User: Which surface of the target does this binder cover? The target is a bacterial ubiquitin Mut7-C domain-containing protein, possibly just one domain of it, and the design is a 94-residue minibinder.

Target sequence: MNITLRLYATLNVYLPPESSNNETSLELPEAATISEALGVLGVPMNLPHIIFVNGCHVLRPDLSTHQLQDGDILGVFPAIGGG

Starting binder: SYAGEILSVGLFKRLQKKLRKTARQIIKLLKKSKKGPISDKTFAKIQKLLDKMIDIAARLQEGKVKPGYTPEEKDEIVENLLQEILDDIERALQ

Predicted structure:
């Protein structure tokens, strides 16, 4: 399955160098979780703070259990004031 | 980077006030996201406000306030402010 992954602010450094608009397309195994998606780009799990899937907020404790679907748009912001 | 920036006491207080105001705006929009999918326009507004908050926080954390505060006093004030805002955001997301 394919998703759109958007990494904002300081998280932008984890996007592939050819990325535009703070986003990249990501091919994942079926039923991959948010944590698994972020792991493909090497995002440390302590950095995500505010997370959206298709405009809906997902709580941080749910990142390892929330399964993505084909065409999902995953947006991730870091905490303010620190990494 | 704001390493080496010197803030007046007046500017330091204004940046704190601006940070709190921006946090209130974001919290209002985040509460909307609990009720259902937010529009692309609202999402873009959250992005812009979060970028602004991250920038102000960096200025407060990395700068020095002269005259008026030791680095230790400044760091404590900023740490408490950021923790208060993070707690408020977390509460809004719950």
């Amino acid at each position: 399955m394919n998703i759109t992954l958007r990494l904002y602010a300081t998280l932008n450094v984890y996007l592939p160098p050819e990325s535009s608009n703070n986003e990249t397309s990501l091919e994942l195994p079926e039923a991959a979780t948010i944590s698994e998606a972020l792991g493909v780009l090497g995002v440390p799990m302590n950095l995500p703070h505010i997370i959206f899937v298709n405009g809906c907020h997902v709580l941080r404790p749910d990142l390892s259990t929330h399964q993505l679907q084909d065409g999902d748009i995953l947006g991730v912001f870091p905490a303010i004031g620190g990494g | 980077s704001y390493a080496g920036e010197i803030l007046s006491v007046g500017l330091f207080k204004r940046l704190q006030k601006k940070l709190r105001k921006t946090a209130r705006q974001i919290i209002k929009l985040l509460k909307k996201s609990k009720k259902g999918p937010i529009s692309d326009k609202t999402f873009a507004k959250i992005q812009k406000l979060l970028d602004k908050m991250i920038d102000i926080a960096a200025r407060l954390q990395e700068g020095k306030v002269k005259p008026g505060y030791t680095p230790e006093e400044k760091d404590e004030i900023v740490e408490n402010l950021l923790q208060e805002i993070l707690d408020d955001i977390e509460r809004a997301l719950q």

Reply: It covers a hydrophobic patch on the target's strands, made of Ile50, Phe52 and Phe77, and neighbouring loops carrying Tyr8, Gly55 and, in the tail, Ile80. Three binder helices and a loop meet this surface. The structures and outcomes described here are computed, so they are plausible but unconfirmed by measurement.

User: How does the binder mutation Glu90→Ile rank against the start?

Reply: Below it in predicted binding. Glu90, on the binder's third helix, forms a salt bridge with target Arg60. Isoleucine has no charge to offer and finds no steady partner, which probably explains the loss.

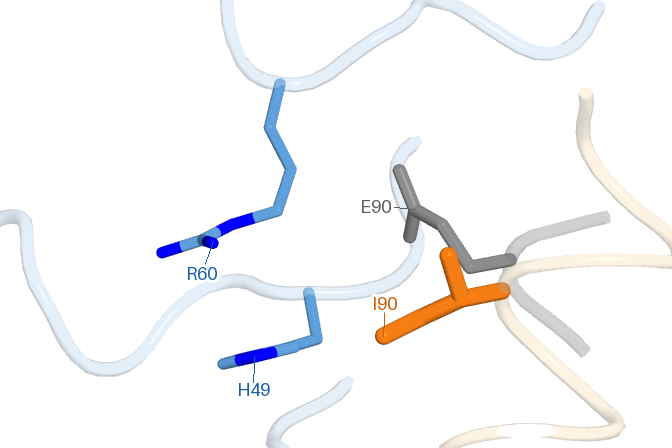
Glu90→Ile beside target His49 and Arg60, with the old side chain gray, the new one orange and target residues blue. Only one of the repeated predictions is pictured each time, with dashes for its possible hydrogen bonds; the text goes by what most predictions agree on, which may be fewer bonds.

User: Does Gly36→Ser undermine what the start does well?

Reply: No, it is predicted to keep pace. This binder loop glycine only grazes target Gly55, and serine makes no lasting contact, so little seems to be at stake. The start remains the reference.

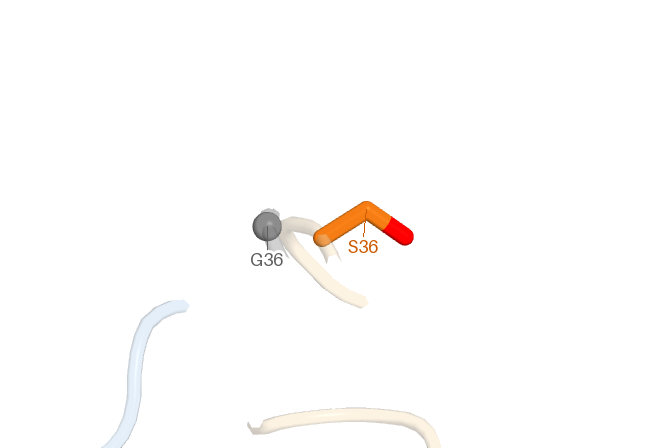
Gly36→Ser, with no target residue near enough to draw.

User: Is binding gained or reduced with Leu30→Phe + Ile38→Glu?

Reply: Greatly reduced, by prediction. Leu30 on the binder's first helix rests against target Ile50, while its loop residue Ile38 covers target Phe52 and shares a backbone hydrogen bond with Gly55. The variant cannot be placed reliably, so its contacts are unknown. Added bulk or a charge on the hydrophobic patch could be responsible.

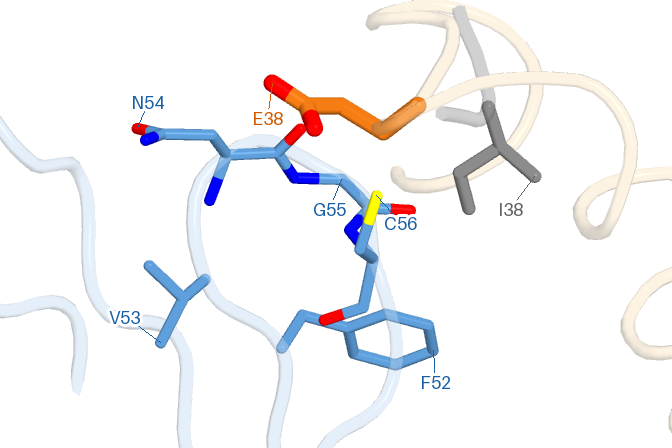
Ile38→Glu laid onto the earlier design's pose, beside target Phe52 through Cys56.

User: Where does Gln61→Leu rank?

Reply: Below the start in modelled binding. Both side chains, on the binder's second helix, only skim target Gly81, so the contacts don't explain the drop.

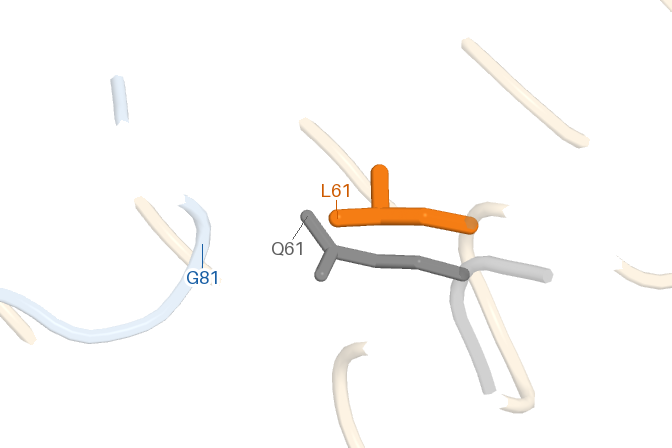
Gln61→Leu near target Gly81.

User: Does Ile38→Leu + Met53→Ala undermine the design?

Reply: No, it builds on it with a large predicted gain and becomes the best design so far. Binder Leu38 keeps the contact with target Phe52 and the backbone bond to Gly55. On the second helix, Ala53 still meets target Ile80, and binder Leu82 now reaches target Gly81. Alanine may let the target's tail settle better, though this step doesn't separate the mutations.

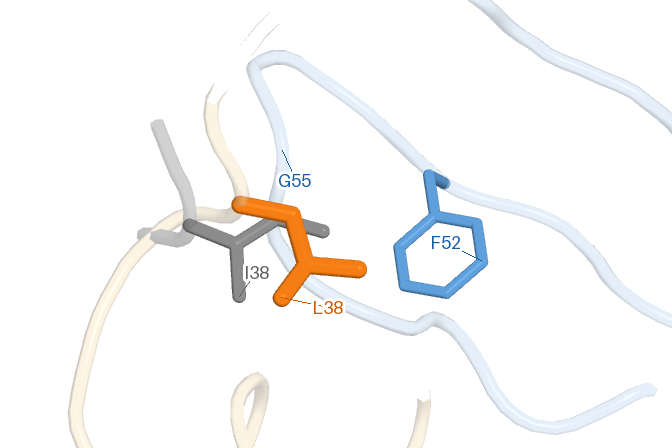
Ile38→Leu with target Phe52 and Gly55.

User: Is binding gained or reduced by adding Phe43→Tyr + Leu82→Val?

Reply: Reduced, the prediction says. On the binder's second helix, Phe43 lies against target Phe52, Gly55 and Phe77; tyrosine trades Gly55 for Tyr8. On the third helix, the shorter valine loosens the contact with target Gly81. Either that or the added hydroxyl could be the cost.

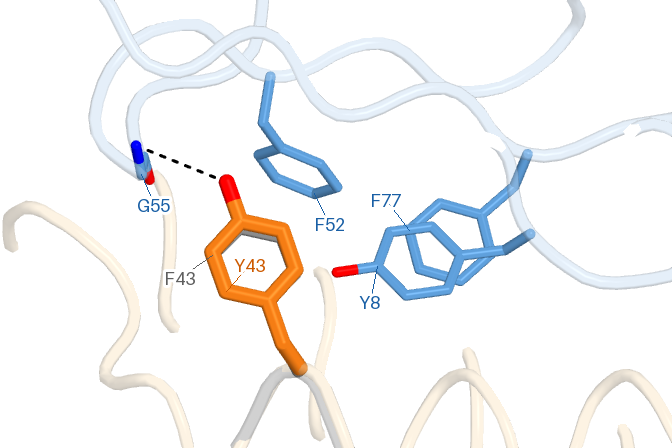
Phe43→Tyr among target Tyr8, Phe52, Gly55 and Phe77.

User: How does Phe43→Trp + Asp51→Ala rank against the best design so far?

Reply: Far below it in computed binding. Tryptophan keeps target Phe52 but loses Gly55 and Phe77, suggesting that the larger ring fits poorly. Alanine gives up a faint contact with target Ala9, and binder Asp40 loses its salt bridge to target Arg6. Neither mutation can be blamed alone.

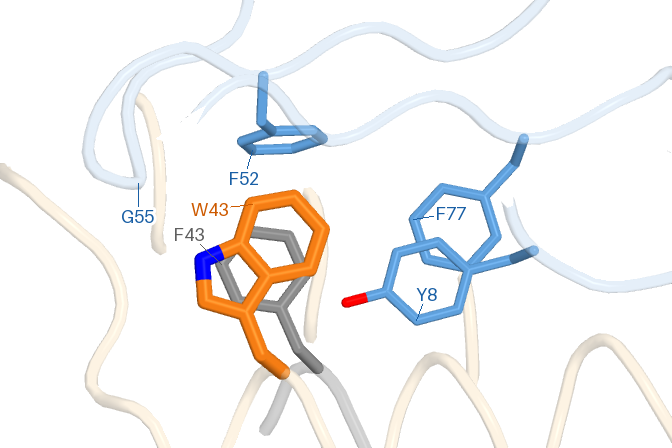
Phe43→Trp among target Tyr8, Phe52, Gly55 and Phe77.

User: Does Gln94→Tyr undermine binding?

Reply: Yes, it is expected to. The binder's last residue has no steady partner as glutamine and leans on target Leu59 as tyrosine. The contacts leave the decline unexplained, but show that an added contact need not help.

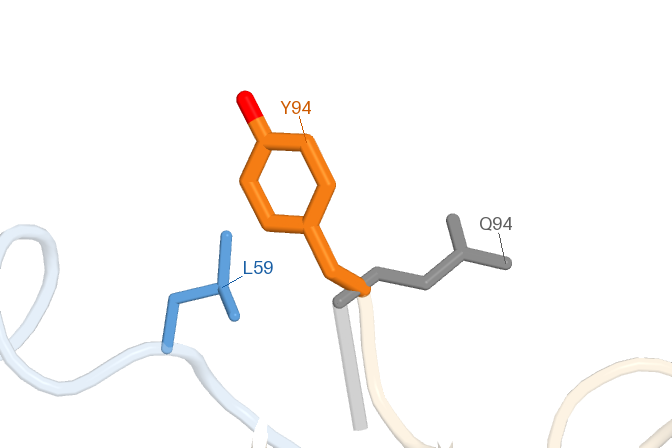
Gln94→Tyr beside target Leu59.

User: Is binding gained or reduced with Leu30→Gln + Leu93→Phe?

Reply: Sharply reduced, by prediction. Binder Leu30 covers target Ile50 and Phe52, and the polar glutamine keeps only Ile50. Leu93, on the third helix, spans target Ile50 and His57, and phenylalanine keeps only His57. Together they probably leave the hydrophobic patch less well covered.

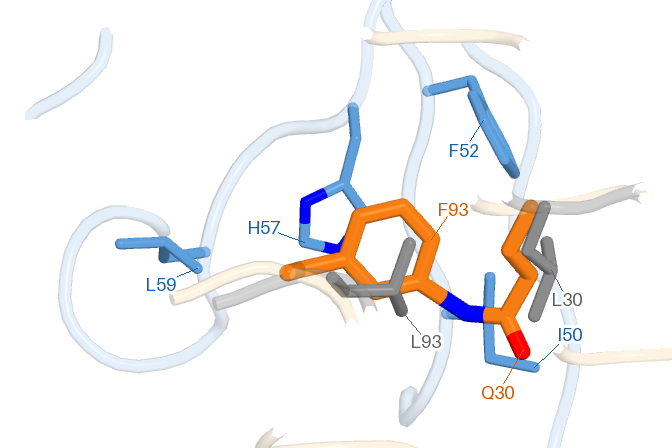
Leu30→Gln + Leu93→Phe around target Ile50, Phe52, His57 and Leu59.

User: Where does Ala53→Leu rank?

Reply: Far below the best design so far in predicted binding. Leucine still meets target Ile80, but its neighbours rearrange: binder Ile85 and Leu86 gain that residue, Leu50 loses it, and Leu82 loses target Gly81. This single change suggests that the tail needs the room a small side chain leaves here.

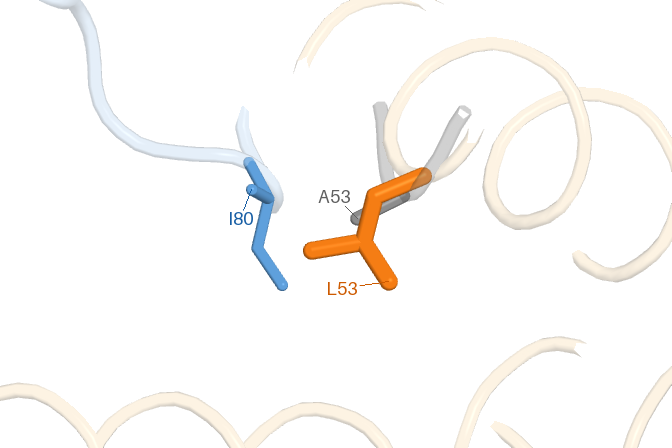
Ala53→Leu against target Ile80.

User: Does Phe43→Ile + Ile54→Asn undermine the design?

Reply: No, it keeps pace in the prediction, though it isn't carried forward. Binder Ile43 holds target Phe77 and gains Tyr8 while losing Phe52 and Gly55. Binder Ile54 only brushes the target, whereas asparagine hydrogen-bonds to the backbone of target Gly81, which loses its packing with binder Gln61 and Leu82. Gains and losses may cancel.

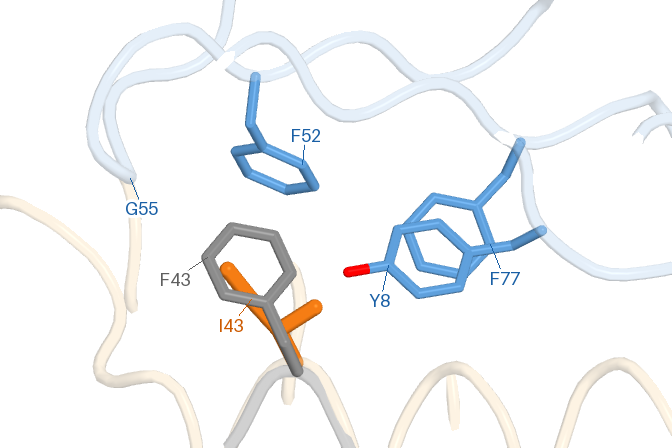
Phe43→Ile among target Tyr8, Phe52, Gly55 and Phe77.

User: Is binding gained or reduced with Ala57→Ile?

Reply: Reduced, as modelled. This second-helix alanine sits lightly by target Ile80 and Gly81. Isoleucine presses on Ile80, but binder Ala53 loses that contact and Gln61 loses its packing and hydrogen bond with target Gly81. The extra bulk seems to displace the tail.

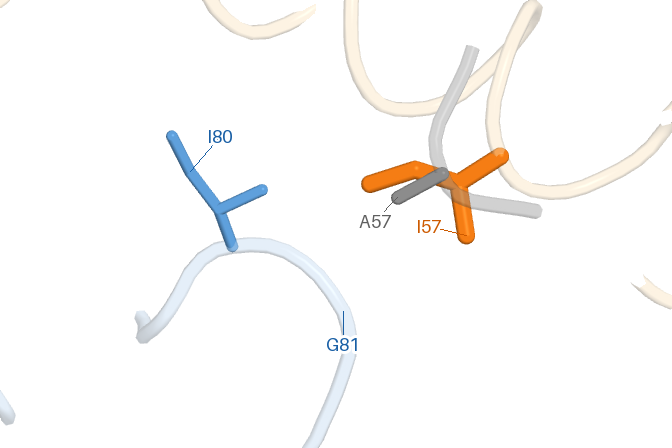
Ala57→Ile beside target Ile80 and Gly81.

User: How does Gly36→Ser + Ile85→Val rank?

Reply: Below the best design so far in expected binding. Before and after, binder position 36 grazes target Gly55 and position 85 grazes target Ile80, so the contacts offer no explanation. Serine alone is neutral in the starting design, which tentatively points to the valine on the third helix.

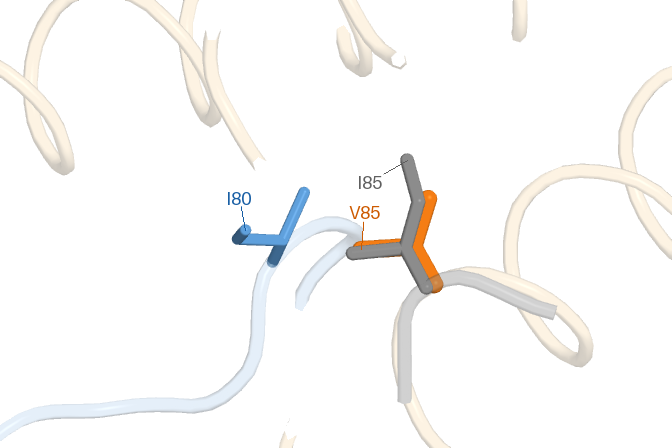
Ile85→Val near target Ile80.

User: Does Leu50→Thr undermine what the design does well?

Reply: No, it builds on it, and this predicted improvement is kept. Leu50 on the binder's second helix lies against target Phe77 and Ile80, while threonine only brushes Ala9 and Phe77. Lighter contact doesn't readily explain a gain; perhaps leucine's shape is awkward here.

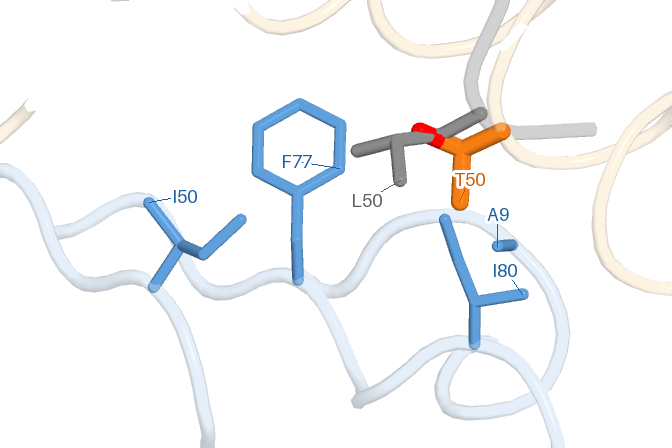
Leu50→Thr with target Ala9, Ile50, Phe77 and Ile80.

User: Is binding gained or reduced with Asp51→Asn + Leu86→Arg?

Reply: Gained, by prediction, and both are carried forward. Binder Asn51 settles against target Ala9, which aspartate hardly reaches. Arg86 on the third helix keeps leucine's contact with target His49 and adds a hydrogen bond to the backbone of Ile80. Binder Gln47 and Thr50 also engage target Ala9. The pair may secure the loops on both sides of the patch.

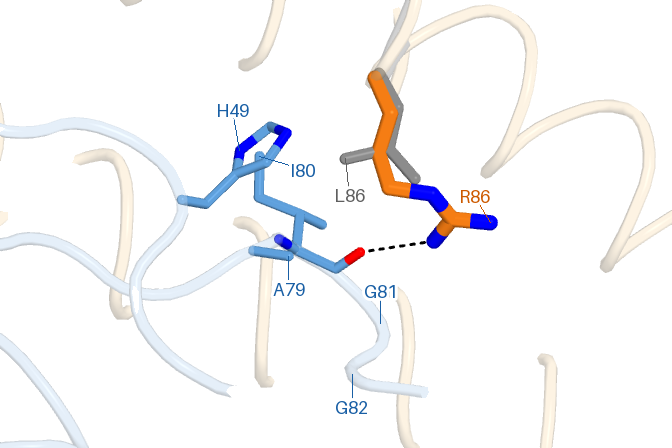
Leu86→Arg beside target His49 and Ala79 through Gly82.

User: Where does Gln47→Asn + Thr50→Met rank?

Reply: Above the best design so far in computed binding, so it takes over. Binder Asn47 packs less against target Ala9 but keeps the Tyr8 contact and the hydrogen bonds to Asn22 and the Ala9 backbone. Binder position 50 switches from target Ala9 to Phe77, Pro78 and Ile80. Flexible, unbranched methionine may fit where leucine is less comfortable, though the credit belongs to the pair.

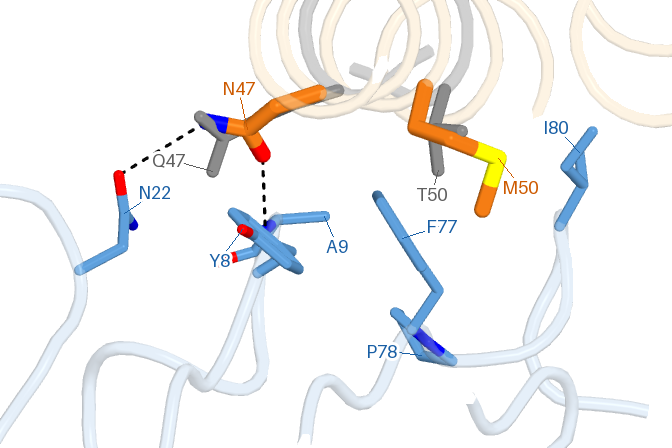
Gln47→Asn + Thr50→Met with target Tyr8, Ala9, Asn22, Phe77, Pro78 and Ile80.

User: Does Leu38→Asn + Phe43→Met undermine that design?

Reply: Yes, predicted binding falls. Binder Asn38 keeps the backbone bond to target Gly55 but lets go of Phe52, as does binder Leu30. Met43 retains phenylalanine's aromatic partners and loses target Gly55. Poorer hydrophobic cover of Phe52 is a likely cause.

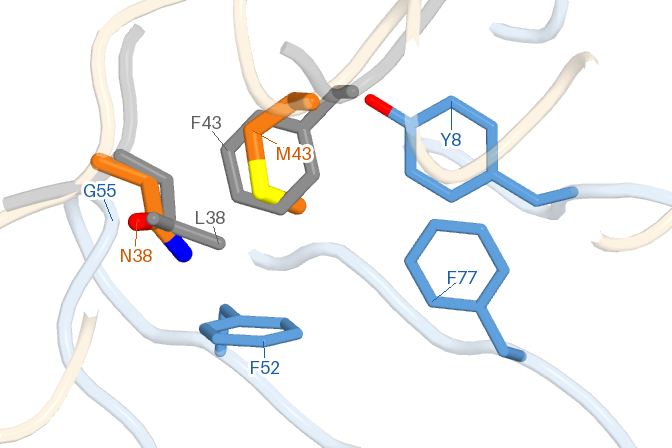
Leu38→Asn + Phe43→Met around target Tyr8, Phe52, Gly55 and Phe77.

User: Is binding gained or reduced with Glu90→Gln?

Reply: Neither; it is predicted to be about the same, and glutamate stays. In this design binder Glu90 only just reaches target Arg60, and glutamine instead hydrogen-bonds to the backbone of target His49. Given the isoleucine result, polarity may matter more here than charge.

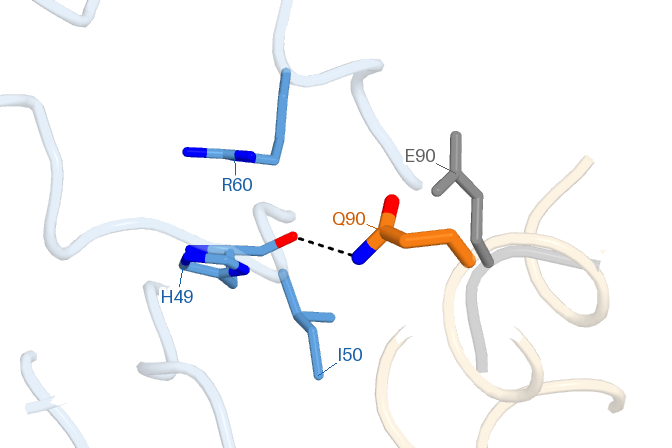
Glu90→Gln near target His49, Ile50 and Arg60.

User: How does Asn47→Val + Ile54→Gln rank?

Reply: Below the best design so far in modelled binding. Valine touches target Tyr8 and Phe77 but cannot make asparagine's hydrogen bonds to Ala9 and Asn22. Binder Gln54 leaves target Thr10 for Ala9 and Ile80, and bonds to the backbone of Ala79 and Gly81. That apparently fails to offset the losses, which include binder Asp40's salt bridge to target Arg6.

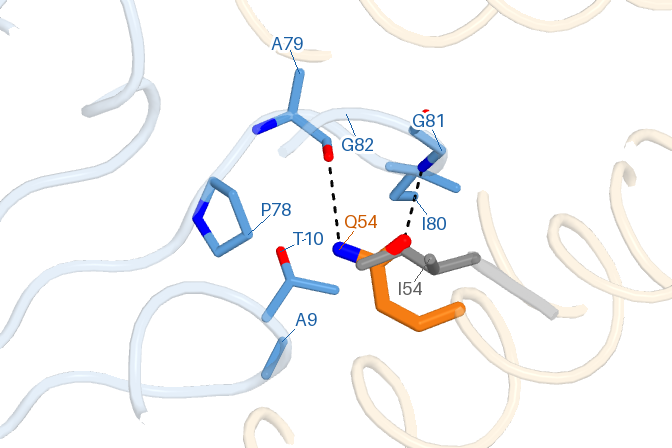
Ile54→Gln with target Ala9, Thr10 and Pro78 through Gly82.

User: Which design is best overall?

Reply: The one carrying Ile38→Leu + Gln47→Asn + Leu50→Met + Asp51→Asn + Met53→Ala + Leu86→Arg. It is predicted to bind far better than the start, with a confidently modelled interface.

Its sequence: SYAGEILSVGLFKRLQKKLRKTARQIIKLLKKSKKGPLSDKTFAKINKLMNKAIDIAARLQEGKVKPGYTPEEKDEIVENLLQEIRDDIERALQ

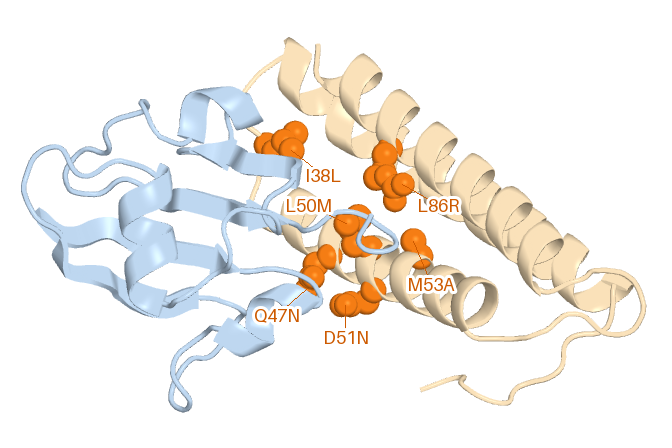
The final complex, with the target pale blue, the binder pale orange and side chains that differ from the start as orange spheres.

User: What does this target want from a binder?

Reply: The predictions favor hydrophobic cover of its strands: binder leucines at 30, 38 and 93 over target Ile50 and Phe52, binder Phe43 among the target's aromatic rings, and binder Met50 reaching target Phe77 and Ile80. Isoleucine at 43 is tolerated in one pairing, and threonine outranks leucine at 50, so fit seems to count for more than size.

Around that core they favor polar partners: binder Asn47 for target Ala9 and Asn22, Asn51 beside Ala9, Asp40 for target Arg6, binder Gln61 and Arg86 for the backbone of the target's tail, and glutamate or glutamine at 90. Binder positions 53 and 57 do best as alanine, apparently leaving room for target Ile80.

They disfavor bulk at those alanines, leucine at 61, isoleucine at 90 and tyrosine at 94. On the weaker evidence of paired mutations, they also disfavor polar residues at 30 or 38, larger rings at 43 and shortening 82 or 85 to valine.